The target is a methyltransferase type 11 domain-containing protein from Shewanella: MFNDTKVLVPRSWSQLPNGAQIKASVEQELESWWPKVFGYHMLSLGPLSAELNMPGLPIGRQFSLFDGDGASLRADFNALPIQNGVIDAVVMNMLLEFEHDPYKLLRETDRVLISGGYLFIVGFNPLSPAFIGKALPKYQDKLPWCGRFFTPSRVKDWLGLLGYQVVADERIIHHHLLSEMRSESIWQNALKAWLPGTGSVYLIVARKLETPLTPIHERQKVRQPNWAQAPTAGRTSFKNDTSEHK

The starting binder is a nanobody, numbered sequentially along its chain: EVQLVESGGGLVEAGGSLRLSCVASGLTYPPDQMAWFRQVPGQEREFVSHINWDGGSTYYADSVKGRFTISRDNAKNAMYLQMNELKPDDTAVYYCAAVYLLLMSAYEPEYYSFWGQGTQVTVSS

Folding the sequences together gives this model.
Amino acid sequence: MFNDTKVLVPRSWSQLPNGAQIKASVEQELESWWPKVFGYHMLSLGPLSAELNMPGLPIGRQFSLFDGDGASLRADFNALPIQNGVIDAVVMNMLLEFEHDPYKLLRETDRVLISGGYLFIVGFNPLSPAFIGKALPKYQDKLPWCGRFFTPSRVKDWLGLLGYQVVADERIIHHHLLSEMRSESIWQNALKAWLPGTGSVYLIVARKLETPLTPIHERQKVRQPNWAQAPTAGRTSFKNDTSEHK
Amino acid sequence: EVQLVESGGGLVEAGGSLRLSCVASGLTYPPDQMAWFRQVPGQEREFVSHINWDGGSTYYADSVKGRFTISRDNAKNAMYLQMNELKPDDTAVYYCAAVYLLLMSAYEPEYYSFWGQGTQVTVSS
């Protein structure tokens, strides 16, 4: 059942169950990556990304973008007011789950990201104990379960269509998130040991490949107007996004 | 905290010239884009000109093109607007704006993060 006309989206880590603990775990996992990320511009997409601490990041111009108070730049994720290829790194946290067209968001992110730039995606893993909340009427309309969870494999497929190299695919938390997350428990450690792919939160790190201004497969398709070996110029790959699942 | 201070406004006769200055303080790095906007009371802010961090990419509103010249000096953290051949229609409060990003659509006031207090330019006929 929908709320009054508003889609419920997270605006702070404090609105998520165990949000502070998840935030800390995400910050810890990302910490080893920051020294590898060089450049002039770091973009934090969305309000949860804006709350992250990024110690050791050697990028001096760090800014957040979302449509709300406190953003460095207030804008729509589907039409970033940023030039092509000027951002060296992008981080997004729990963003794809609450977007109408997550692949369109990724395409716009790709447009602004420089060749060789880093893309960090943190999200909720549906192949995890946390998915139980989507099946329970008590939780299914609450954050984060009211969002659409995408498997890490699905997100990597989208990144592959955009020509990204996935350099990490990790799981951060092995907890159902329906109750308070204490310090590491025997059950969390057992789940991590026996079913490591069931972590409730994933991190995908990808690099935008240094394609020339003439990407071979993209230009070859355009310059050879054959009847359609694939569905039309609208590309079936764009139709594989999860917007039809809402 | 980044602060922008405009100066150089005043009263000038039509056909005259003024040079506006905007000095920024509290900067860690030069802003990627800086711009001038102007506002007549009761109207929305109007884009005048913008300039990128390297000083090489400039753009002007059609109403001021050829008469106004924007420049910047990153060593002084300053931006300038040389206004020549002033017309009574140029009468407004002129605002300095800055942002740490290369904007695709630099004409929109809402995309700028830092603003000055404004300086009045009045052109008598």

All structures and binding effects here are computed estimates that would need confirming by experiment.

## Step 1: L102P and M104L

The L102P/M104L variant's affinity is estimated to be higher than the starting design's, making it the current lead. Both positions sit in the binder's CDR3 loop and keep their backbone hydrogen bonds as the pose shifts, 102 to target Q83 and 104 to target P81.

P102 still rests against target Q83 and V86 and adds H41, while L104 stays on P81 and I82 and trades R111 for Q83. Proline may steady a useful loop shape, though either mutation could account for the gain.

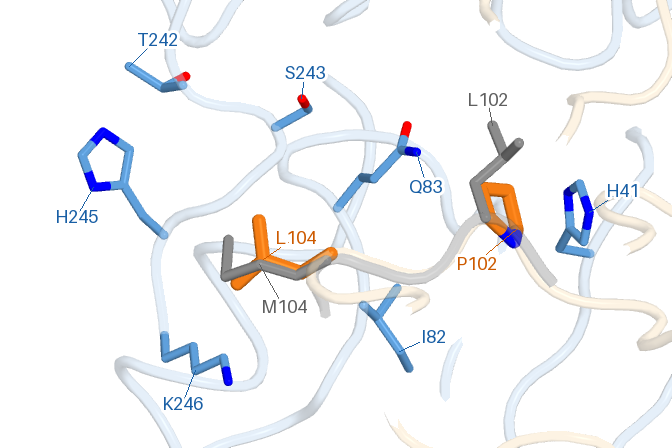
L102P and M104L near target H41, I82 and Q83, with the old binder laid onto the new pose, old side chains gray, new ones orange and target residues blue. Only one of the repeated predictions is pictured each time, with dashes for its possible hydrogen bonds; the text goes by what most predictions agree on, which may be fewer bonds.

## Step 2: D32W and N52I

D32W with N52I versus the current lead: the predicted advantage goes to the lead. Binder D32, in CDR1, forms a hydrogen bond to target H41 and a salt bridge with R61, whereas N52, in CDR2, has no stable contact. The variant cannot be placed reliably, plausibly because tryptophan adds bulk and removes the charge that pairs with R61.

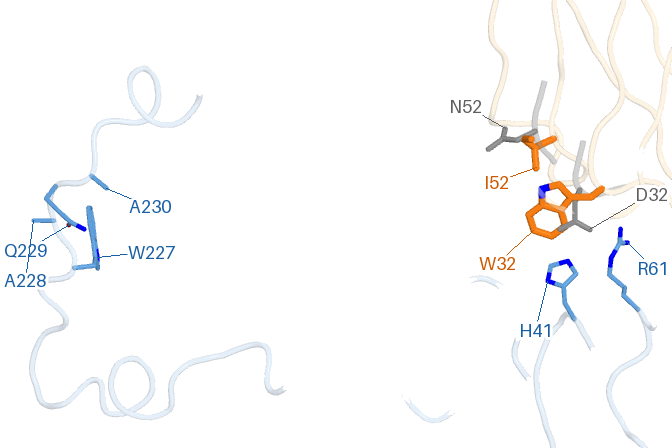
D32W and N52I with target H41, R61 and W227 through A230.

## Step 3: N52S and A106P

N52S with A106P is predicted to strengthen binding, and both mutations carry forward. The pose shifts, but neither CDR2 position 52 nor CDR3 position 106 touches the target consistently, before or after. The contacts do not explain this gain.

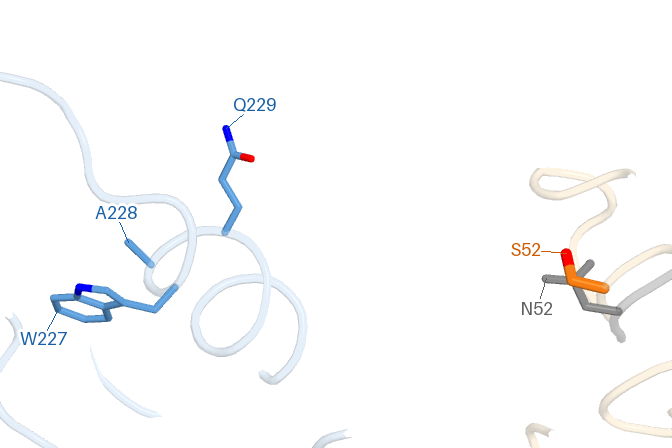
N52S with target W227, A228 and Q229.

## Step 4: Y29E and P102D

The Y29E/P102D variant's estimated affinity is far below the current lead's. Binder Y29, in CDR1, lies against target G60 and R61, and P102 against H41, Q83 and V86. With acids at both positions, no dependable pose emerges. Losing the aromatic ring could hurt, as could placing a charge beside nonpolar V86.

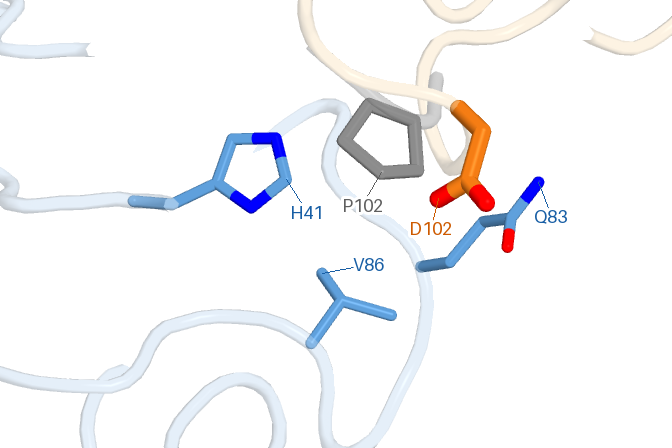
P102D, overlaid on the earlier pose, with target H41, Q83 and V86.

## Step 5: P102L, L104M and P106A

P102L, L104M and P106A versus the current lead: a large advantage to the lead in predicted binding. These reversions leave only N52S in place, and the binder's position becomes uncertain. The two prolines and the leucine that lies on target P81, I82 and Q83 apparently matter as a group, perhaps by shaping CDR3.

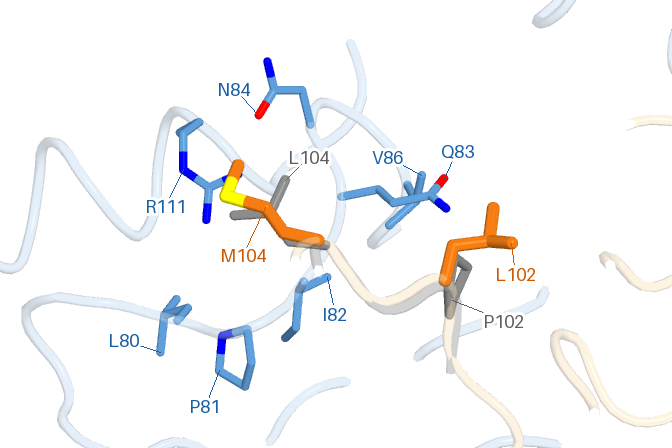
P102L and L104M, overlaid on the earlier pose, near target P81, I82, Q83 and V86.

## Step 6: L103M and L104F

L103M with L104F is predicted to weaken binding sharply. In the lead, these leucines make backbone hydrogen bonds to target Q83 and P81, respectively; the variant has no trustworthy pose. Both replacements are hydrophobic, which suggests that side-chain shape matters along this stretch.

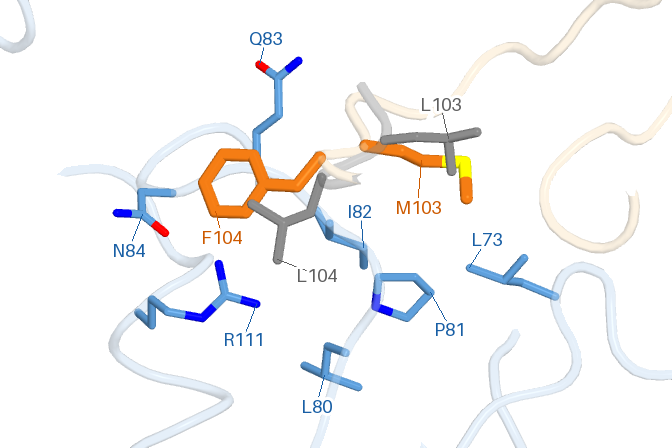
L103M and L104F, overlaid on the earlier pose, near target L73, P81, I82 and Q83.

## Step 7: Y100N and L101I

The Y100N/L101I variant's affinity is estimated to be close to the current lead's, so neither mutation is kept. In a shifted pose, binder position 100 moves from target R61 to F63. I101 retains leucine's contacts with target F63 and I82 and adds I87. The changes may offset each other, or both may matter little.

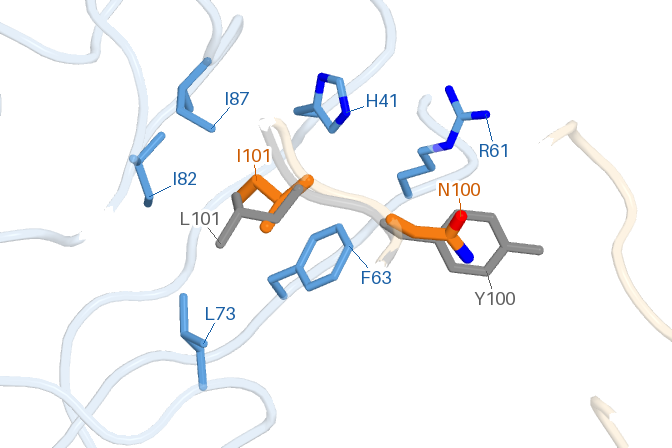
Y100N and L101I near target R61, F63, I82 and I87, with the old binder laid onto the new pose.

## Step 8: Y29F, P102Q and L103Y

Y29F, P102Q and L103Y versus the current lead: predicted binding heavily favors the lead. The binder loses a hydroxyl near target G60 and R61, gains a polar amide by V86, and carries a large ring on a residue whose backbone bonded to Q83. Without a reliable model of the complex, these effects cannot be separated.

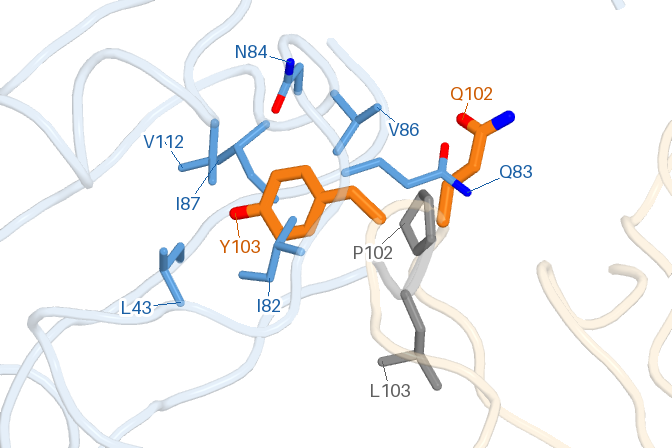
P102Q and L103Y, overlaid on the earlier pose, near target I82, Q83, V86 and I87.

## Step 9: Y100F and L103Y

Y100F with L103Y is predicted to weaken binding greatly. In the lead, binder Y100 leans on target R61 and L103 bonds to Q83; the variant's contacts are uncertain. Since position 100 tolerates asparagine in step 7, suspicion falls on L103Y, though it is never tested alone.

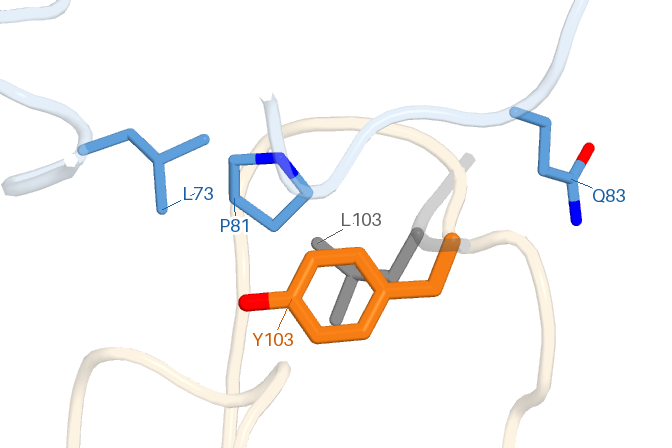
L103Y with target L73, P81 and Q83.

## Step 10: L101G and S105R

The L101G/S105R variant's estimated affinity exceeds the current lead's, and it takes over. Binder L101 sat against target F63 and I82, whereas glycine only grazes F63. Position 105 has no lasting contact either way.

The pose shifts: binder Y29 leaves target G60 to contact Q62 and hydrogen-bond to its backbone, and binder W53 reaches R61. Binder P102 stops packing against Q83, and Y111 against L73. Glycine's small size and flexibility may permit a better overall fit, but R105 could also contribute.

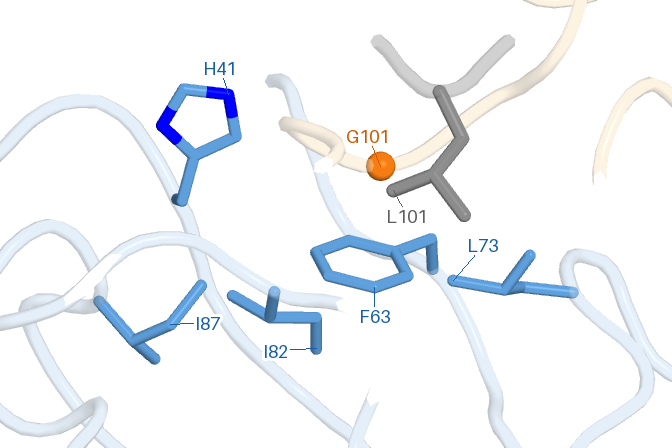
L101G with target H41, F63, L73, I82 and I87.

## Step 11: Q33F, W53S and E110Q

Q33F, W53S and E110Q versus the current lead: the predicted advantage goes to the variant, and all three are kept. Binder position 33, in CDR1, loses a faint contact with target Q83. In CDR2, S53 merely brushes R61, where tryptophan lay against Y40 and R61. Q110, in CDR3, just reaches target R74.

The gain may come from the accompanying change in pose. Binder Y100 now pairs its backbone with target S72, L103 meets P81, and Y111 regains L73, although P102 and L103 give up their hydrogen bonds to Q83.

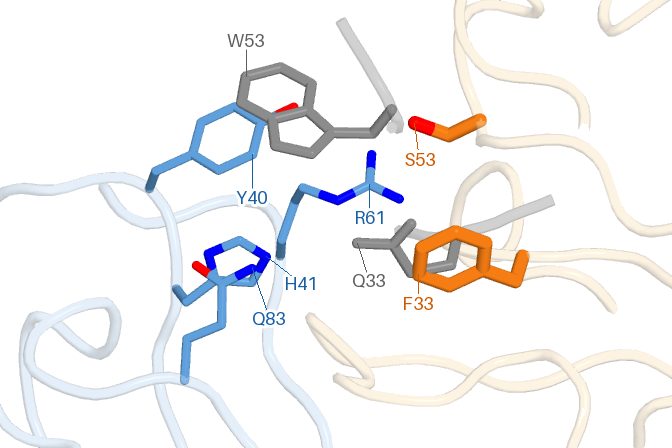
Q33F and W53S with target Y40, H41, R61 and Q83.

## Step 12: P31D and Y111I

P31D with Y111I is predicted to weaken binding severely, leaving no convincing pose. Binder P31, in CDR1, only skims target R61. Y111, in CDR3, covers target L73, A75 and P81 and shares a backbone hydrogen bond with R74. Isoleucine may be too small to span that nonpolar patch, though the new charge at 31 could also hurt.

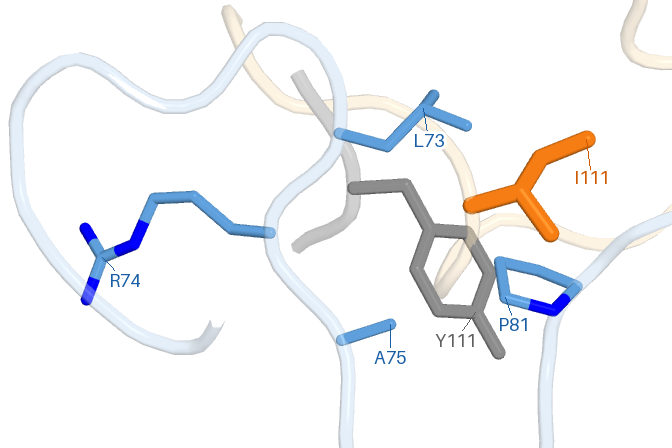
Y111I with target L73, R74, A75 and P81.

## Step 13: Y100L and Y111D

The Y100L/Y111D variant's affinity is estimated to be much lower than the current lead's, and its placement is unclear. The binder loses two tyrosines, one against target S72 and the other over L73, A75 and P81. Aspartate is probably a poor match for the latter surface, since burying an unpaired charge is costly.

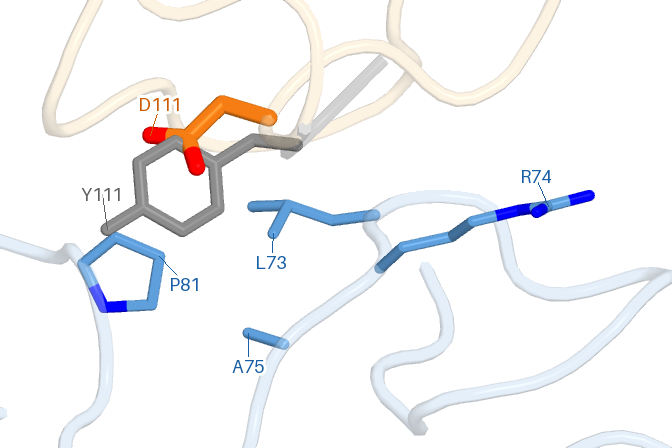
Y111D, overlaid on the earlier pose, with target L73, R74, A75 and P81.

## Step 14: Y111A and S113D

Y111A with S113D versus the current lead: the lead is far ahead in predicted binding. Binder S113 tucks against target S72 and R74 and hydrogen-bonds to the backbone of A71 and S72. Aspartate lacks serine's hydrogen-bond donor, and alanine removes the ring at 111. Either could explain why the variant finds no settled pose.

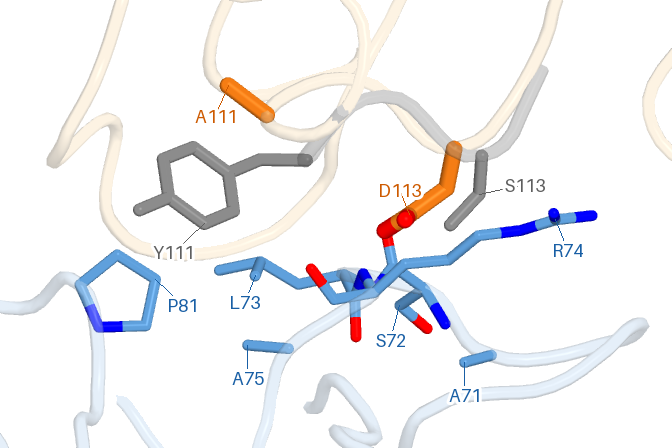
Y111A and S113D, overlaid on the earlier pose, with target A71 through A75 and P81.

## What this target wants

The best design comes from step 11 and is predicted to bind far better than the start, with a confidently modelled interface. It carries Q33F, N52S, W53S, L101G, L102P, M104L, S105R, A106P and E110Q.

Its sequence is: EVQLVESGGGLVEAGGSLRLSCVASGLTYPPDFMAWFRQVPGQEREFVSHISSDGGSTYYADSVKGRFTISRDNAKNAMYLQMNELKPDDTAVYYCAAVYGPLLRPYEPQYYSFWGQGTQVTVSS

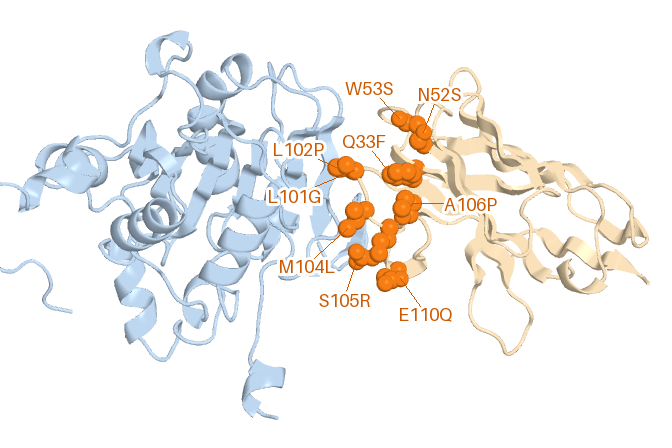
The final complex, with the target pale blue, the binder pale orange and the mutated side chains as orange spheres.

The predictions favor a CDR3 that combines nonpolar packing with backbone hydrogen bonds. That means proline at 102 against target H41, F63, V86 and I87, leucine at 103 on L73 and P81, and leucine at 104 on I82 and Q83, with its backbone bonded to P81. They also favor tyrosine at 111 over target L73, A75 and P81, with binder Y100 and a small donor, S113, bonding to the backbone around S72. In CDR1, the preferred arrangement is aromatic Y29 along target G60 to Q62 and acidic D32 beside H41 and R61.

Large side chains appear dispensable at binder positions 53 and 101. The changes to avoid, each seen only alongside other mutations, are charged or polar residues at 102, aromatic rings at 103 or 104, aspartate at 113, and loss of the acid at 32 or the tyrosine at 111.